Sequential redesign of a minibinder against a bacterial response regulator receiver domain

The target is the response regulator receiver protein from Salisediminibacterium.

Target sequence: MTKRILVADDEQVLQMLIEDTLSDEGYDVTVVENGKRAKDMILDDSHRFDLVIVDYMMPELTGMEVIIAVKQTLSSPPPFLMLTARSLDSDASAYLDEGADGFMSKPFKPSDLVEKVADLL

Starting binder sequence: NNEEDREELAERVDEVVERYIKEFKNEISKEILEEAYNEFKERMEGAKSEDDIRKAFVSMVKYVVEESDEYELVIDFAEDILEVLEKYQ

All structures and binding effects described here are computed with a model, not measured.

1. The first mutant carries three substitutions: Val58 to Lys and Lys62 to Val on helix 3, and Glu86 to Gln on helix 4. In the parent, Val58 lies against target Met16 and Asp20; Lys62 covers Leu17, Asp20, Thr21 and Pro110 and forms salt bridges with Asp20 and Asp24; Glu86 hydrogen-bonds to Gln12. Affinity after these substitutions is predicted to stand far below that of the parent, which is retained. The model settles on no reliable placement for this complex, so no new contacts can be read. A likely factor is that Val62 has no charge to offer the two aspartates.

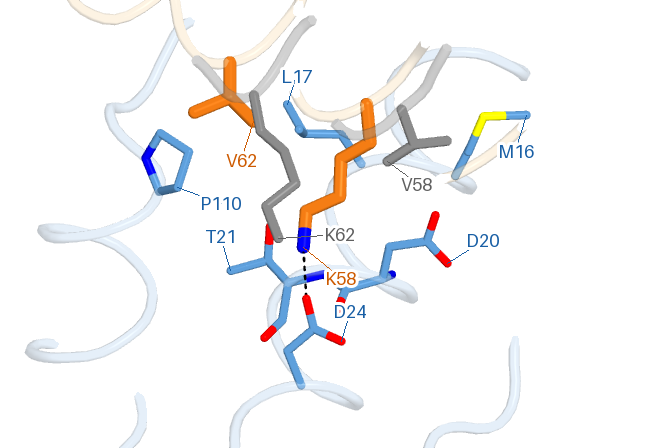
Close-up of binder Lys62 to Val and Val58 to Lys, with the old side chains gray, the new ones orange and target Met16, Leu17, Asp20, Thr21, Asp24 and Pro110 blue. Dashes in these pictures mark polar contacts in a single prediction; a bond that most other predictions lack is treated as absent in the text.

2. The next mutant combines Lys62 to Met with two helix 4 substitutions, Tyr71 to Asn and Ile75 to Tyr. Lys62 holds the contacts described above, Tyr71 packs against target Pro107, and Ile75 only grazes Leu14. Placed in the parent, the three substitutions are predicted to shift binding unfavorably, and the parent stands. Met62 keeps only Thr21, and Asn71 hardly meets Pro107. Tyr75 reaches Leu14, Leu17 and Pro107 and hydrogen-bonds to the backbone of Phe108. Binder Arg54 and Lys55 now pair with Asp20 and Asp24, but Phe57 loses Met16, Ala78 loses Val13 and Leu82 loses Gln12. The new contacts probably do not repay those given up.

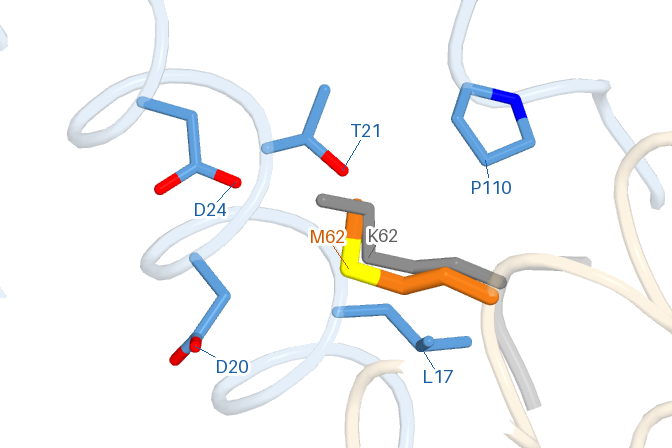
Close-up of binder Lys62 to Met, with target Leu17, Asp20, Thr21, Asp24 and Pro110.

3. Here Phe57 to Arg on helix 3 joins Leu82 to Tyr and Glu86 to Asp on helix 4. Phe57 packs against target Met16, Leu82 against Gln12 and Met16, and Glu86 hydrogen-bonds to Gln12. Upon these substitutions, the complex is predicted to form far less readily, so the parent is unchanged. Arg57 and Asp86 make no lasting contact with the target, and Tyr82 keeps Met16 but not Gln12; binder Val65 gains Leu17. Arginine's charge is probably a poor match for the nonpolar Met16, and aspartate may be too short to reach Gln12.

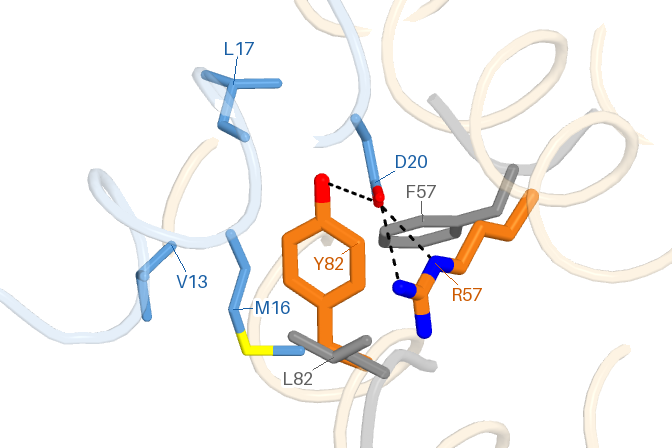
Close-up of binder Leu82 to Tyr and Phe57 to Arg, the old binder laid onto the new pose, with target Val13, Met16, Leu17 and Asp20.

4. This mutant changes helix 4 alone, with Ile75 to Met, Leu82 to Gln and Glu86 to Asp. Ile75 grazes target Leu14, Leu82 covers Gln12 and Met16, and Glu86 hydrogen-bonds to Gln12. Binding with the three substitutions is predicted to worsen, and the parent is kept. Met75 packs well, against Val13, Leu14 and Leu17. Gln82, however, touches Gln12 and Val13 but no longer Met16, Asp86 scarcely meets Gln12, and binder Glu79 leaves Val13. Polar glutamine is probably a weaker partner than leucine for this nonpolar patch.

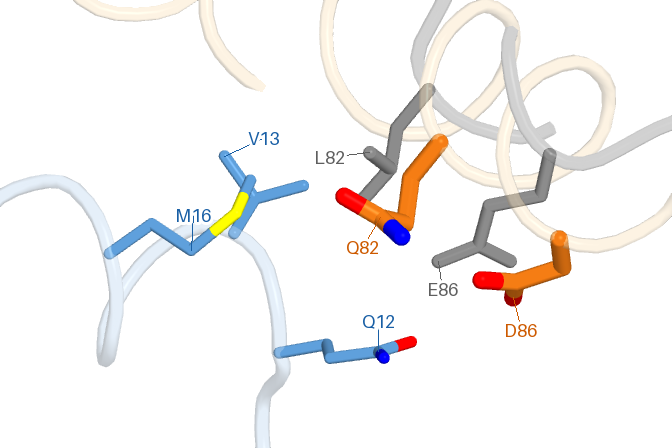
Close-up of binder Leu82 to Gln and Glu86 to Asp, with target Gln12, Val13 and Met16.

5. Two helix 4 substitutions follow, Ala78 to Ile and Glu86 to Asn. Ala78 rests on target Val13, and Glu86 hydrogen-bonds to Gln12. Carrying both, the binder is predicted to be severely impaired in binding relative to the parent, which is retained. Yet Ile78 still packs against Val13, and Asn86 still hydrogen-bonds to Gln12. The contacts do not explain the loss; the greater bulk of isoleucine is one possible cause.

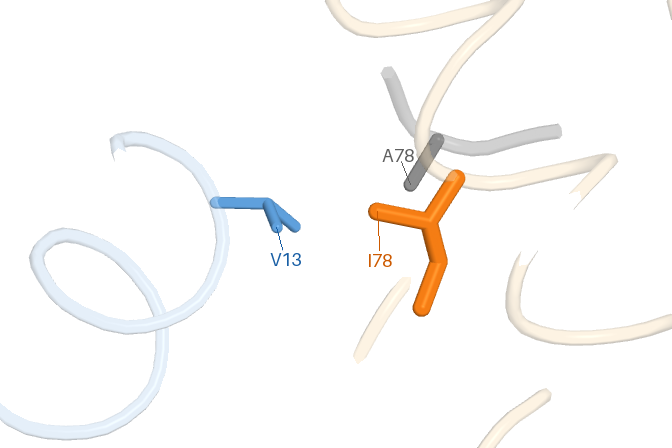
Close-up of binder Ala78 to Ile, with target Val13.

6. The substitutions are now Phe57 to Ser on helix 3 and Ser68 to Trp in the loop that follows it. Phe57 packs against target Met16, while Ser68 only brushes Lys109. What this pair does to binding is, by prediction, weaken it greatly, and the parent remains. Neither Ser57 nor Trp68 makes a lasting contact. Binder Lys62 also loses Leu17, and Glu86 loses its hydrogen bond to Gln12. Serine is probably too small and polar to replace phenylalanine against Met16.

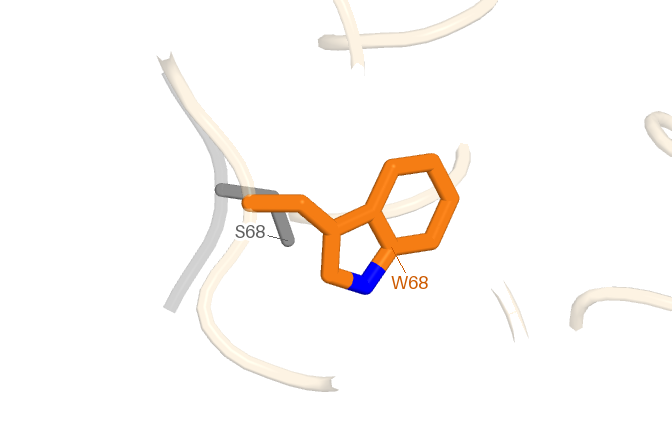
Close-up of binder Ser68 to Trp, with no target residue close enough to be drawn.

7. Glu67 to Asp on helix 3 is combined with Glu86 to Arg on helix 4. Glu67 has no lasting contact with the target, and Glu86 hydrogen-bonds to Gln12. Affinity after the two substitutions is predicted to stand below that of the parent, which is not replaced. Arg86 retains the hydrogen bond to Gln12, Asp67 just reaches Lys109, and binder Val58 adds Leu17. Nothing in these contacts accounts for the decline.

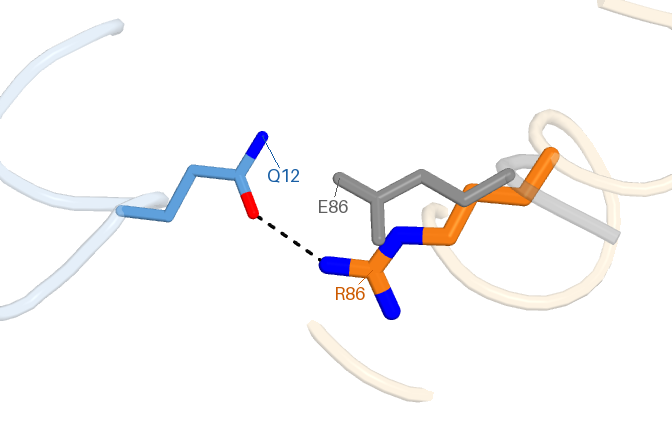
Close-up of binder Glu86 to Arg, with target Gln12.

8. Glu66 to Arg on helix 3 is made together with Glu72 to Ser and Ile75 to Val on helix 4. Glu66 packs against target Pro110, its backbone hydrogen-bonds to Lys109, and its side chain hydrogen-bonds to both the backbone and the side chain of Ser111. Glu72 makes no lasting contact, and Ile75 grazes Leu14. In the parent, these substitutions are predicted to shift binding strongly in the unfavorable direction, so the parent stays. The pose is too uncertain for contacts to be assigned. Arg66 would place a positive charge near Lys109, a plausible source of repulsion.

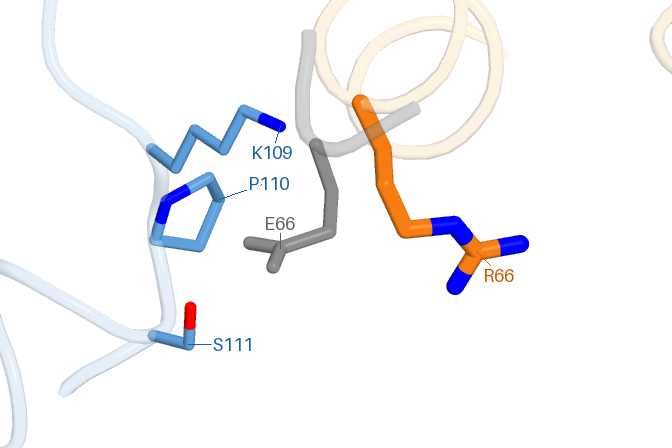
Close-up of binder Glu66 to Arg, with target Lys109, Pro110 and Ser111.

9. Two helix 3 substitutions, Lys62 to Pro and Val65 to Ala, accompany Ala78 to Val on helix 4. Lys62 holds its packing and its salt bridges to target Asp20 and Asp24, Val65 packs against Pro110, and Ala78 against Val13. Upon these substitutions, the complex is predicted to form far less readily, and the parent is retained. Again no dependable pose emerges. Proline tends to disrupt helices and also removes the lysine charge, which probably contributes.

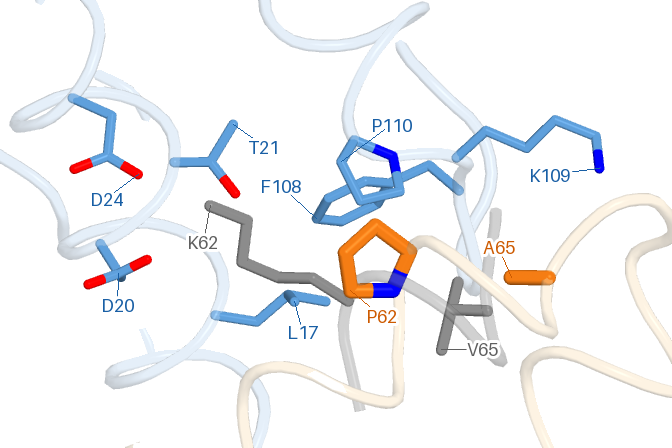
Close-up of binder Lys62 to Pro and Val65 to Ala, the mutant laid onto the earlier pose, with target Leu17, Asp20, Thr21, Asp24, Phe108, Lys109 and Pro110.

10. Arg12 to Glu on helix 1, away from the interface, is paired with Tyr71 to Lys on helix 4. Arg12 has no lasting target contact; Tyr71 packs against target Pro107. Binding with the two substitutions is predicted to improve greatly, and this mutant becomes the parent. Glu12 also stays clear of the target, while Lys71 packs against both Pro107 and Lys109. Binder Val65 gains Leu17 and Glu72 gains Pro107, though the backbone hydrogen bond from Glu66 to Lys109 is lost. Lysine's long, flexible chain may suit this edge, but its charge matches that of Lys109, so the gain is only partly explained.

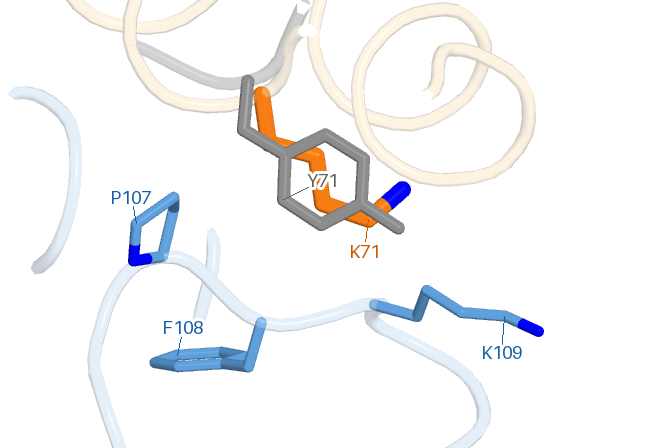
Close-up of binder Tyr71 to Lys, with target Pro107, Phe108 and Lys109.

11. In the new parent, Glu66 to Arg is made with Glu72 to Tyr and Ile75 to Val. Glu66 packs against target Lys109 and Pro110 and keeps both side-chain hydrogen bonds to Ser111; Glu72 packs against Pro107; Ile75 lightly touches Val13, Leu14 and Pro107. Carrying these substitutions, the binder is predicted to be severely impaired in binding relative to the parent, which is kept. No trustworthy pose is available. As before, Arg66 probably suffers from its like charge with Lys109.

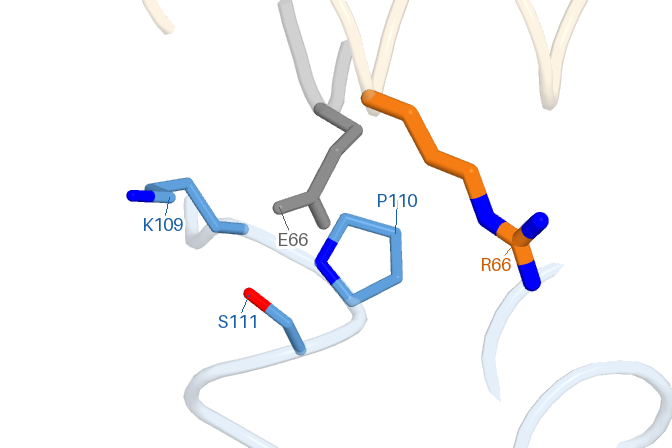
Close-up of binder Glu66 to Arg, the mutant laid onto the earlier pose, with target Lys109, Pro110 and Ser111.

12. Lys62 to Arg on helix 3 is tested with Lys71 to Leu on helix 4. Lys62 packs against target Leu17, Thr21 and Pro110 and bridges to Asp20 and Asp24; Lys71 packs against Pro107 and Lys109. What the pair does to binding is, by prediction, weaken it greatly, and the parent remains. Arg62 keeps both salt bridges but leaves Pro110, and Leu71 keeps Pro107 but leaves Lys109. Binder Val65 loses Leu17, and Glu86 its hydrogen bond to Gln12. Charge at position 62 is preserved, so the fault probably lies in fit or at position 71; the two cannot be separated.

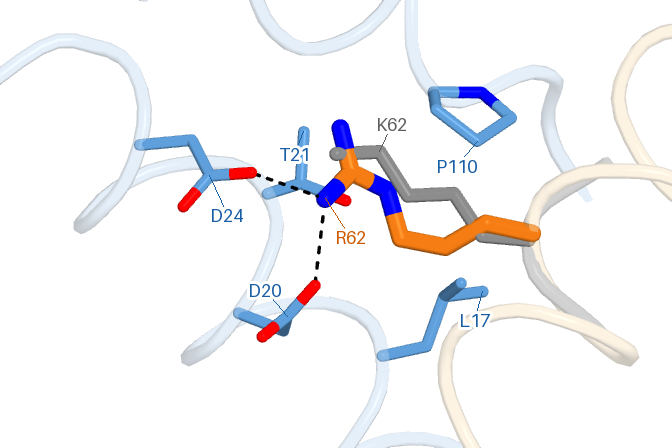
Close-up of binder Lys62 to Arg, with target Leu17, Asp20, Thr21, Asp24 and Pro110.

13. Arg54 to Tyr and Lys62 to Glu on helix 3 are joined by Glu72 to Pro on helix 4. Arg54 packs against target Met16, Lys62 holds its packing and two salt bridges, and Glu72 packs against Pro107. Affinity after the three substitutions is predicted to stand far below that of the parent, which is retained. The complex has no well-defined pose. Glu62 would set a negative charge before Asp20 and Asp24, a likely cause of repulsion.

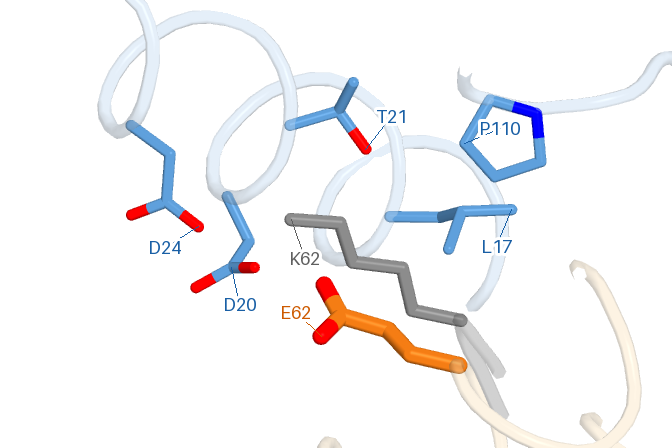
Close-up of binder Lys62 to Glu, the mutant laid onto the earlier pose, with target Leu17, Asp20, Thr21, Asp24 and Pro110.

14. Gly46 to Glu on helix 2 is combined with Ile75 to Met and Glu79 to Arg on helix 4. Gly46 has no lasting target contact, Ile75 lightly touches target Val13, Leu14 and Pro107, and Glu79 packs against Val13 with its negative charge close to that of Glu11. Placed in the parent, the substitutions are predicted to shift binding favorably, and this mutant becomes the parent. Arg79 packs against Glu11 and forms a salt bridge with it, Met75 packs against Val13, and binder Leu82 also gains Val13. Glu46 remains without contact. Replacing a like charge with an opposite one is the likeliest reason, though the substitutions are not tested singly.

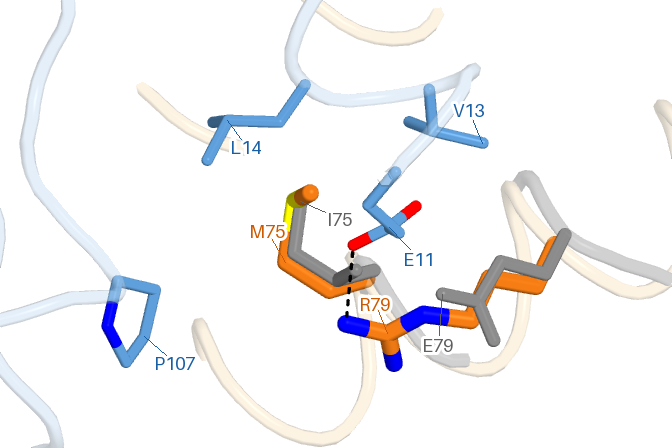
Close-up of binder Ile75 to Met and Glu79 to Arg, with target Glu11, Val13, Leu14 and Pro107.

15. Glu66 to Val on helix 3 is made with Glu72 to Gln and Met75 to Phe on helix 4. Glu66 packs against target Lys109 and Pro110 and hydrogen-bonds to Ser111, Glu72 packs against Pro107, and Met75 against Val13. Upon these substitutions, the complex is predicted to form far less readily, and the parent is kept. Phe75 packs more widely, against Val13, Leu14, Leu17 and Pro107, and binder Arg54 gains a salt bridge with Glu19. But Val66 retains only Pro110, and Gln72 scarcely touches Pro107. Valine's side chain cannot hydrogen-bond to Ser111, which probably matters.

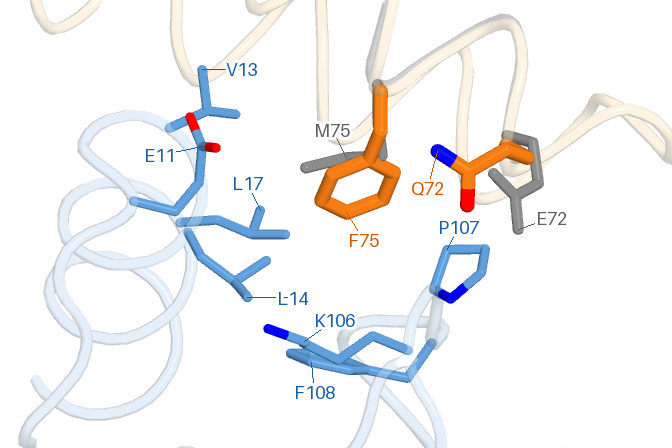
Close-up of binder Met75 to Phe and Glu72 to Gln, with target Glu11, Val13, Leu14, Leu17, Lys106, Pro107 and Phe108.

16. Phe57 to Met on helix 3 is paired with Glu86 to Pro on helix 4. Phe57 packs against target Met16, and Glu86 hydrogen-bonds to Gln12. Binding with both substitutions is predicted to worsen greatly, and the parent stands. Neither new residue keeps a lasting contact. Binder Met75 gains Pro107, but Val58 loses Met16, Lys62 loses Leu17 and Glu72 loses Pro107. Methionine lacks the broad aromatic ring of phenylalanine, and proline cannot offer Gln12 a side-chain hydrogen bond; either may contribute.

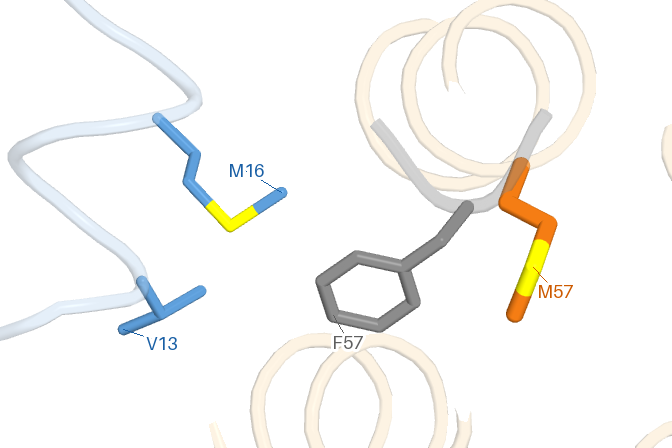
Close-up of binder Phe57 to Met, with target Val13 and Met16.

The best design is therefore the mutant of paragraph 14, which also carries the substitutions of paragraph 10 and is predicted to bind far better than the starting binder.

Final binder sequence: NNEEDREELAEEVDEVVERYIKEFKNEISKEILEEAYNEFKERMEEAKSEDDIRKAFVSMVKYVVEESDEKELVMDFARDILEVLEKYQ

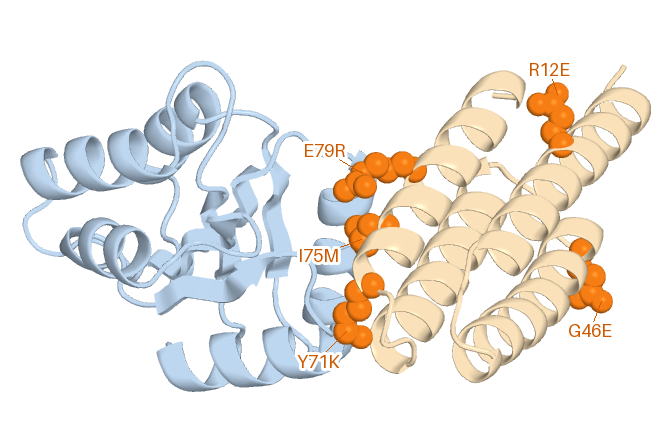
The whole final complex, with the target pale blue, the binder pale orange and the side chains that differ from the start shown as orange spheres.

What this target wants, as far as the predictions go, is a binder whose helices 3 and 4 match a nonpolar strip flanked by charge. On helix 3, the predictions favor lysine at position 62, facing target Asp20 and Asp24: neutral, acidic and proline replacements all accompany losses, and even arginine, which keeps the salt bridges, does so alongside a change at position 71. Glutamate is favored at position 66, where it hydrogen-bonds to Ser111; arginine and valine there appear only in weakened mutants. Phenylalanine is favored at position 57, since arginine, serine and methionine all lose Met16.

On helix 4, lysine at position 71 accompanies the largest predicted gain, beside Pro107 and Lys109, while asparagine and leucine occur in weaker mutants. Arginine at position 79 suits the acidic Glu11, and glutamate there is best avoided. Methionine at position 75 belongs to the best design but also to a weaker mutant, so its own value is unsettled; the wider packing of tyrosine or phenylalanine brings no predicted gain. Small alanine at position 78, leucine at 82 and glutamate at 86 are the safer choices, as every replacement tried accompanies a loss, though never in isolation. More contact alone is thus a poor guide: the predictions favor matched charge around Glu11, Asp20 and Asp24, and nonpolar side chains over Val13 and Met16.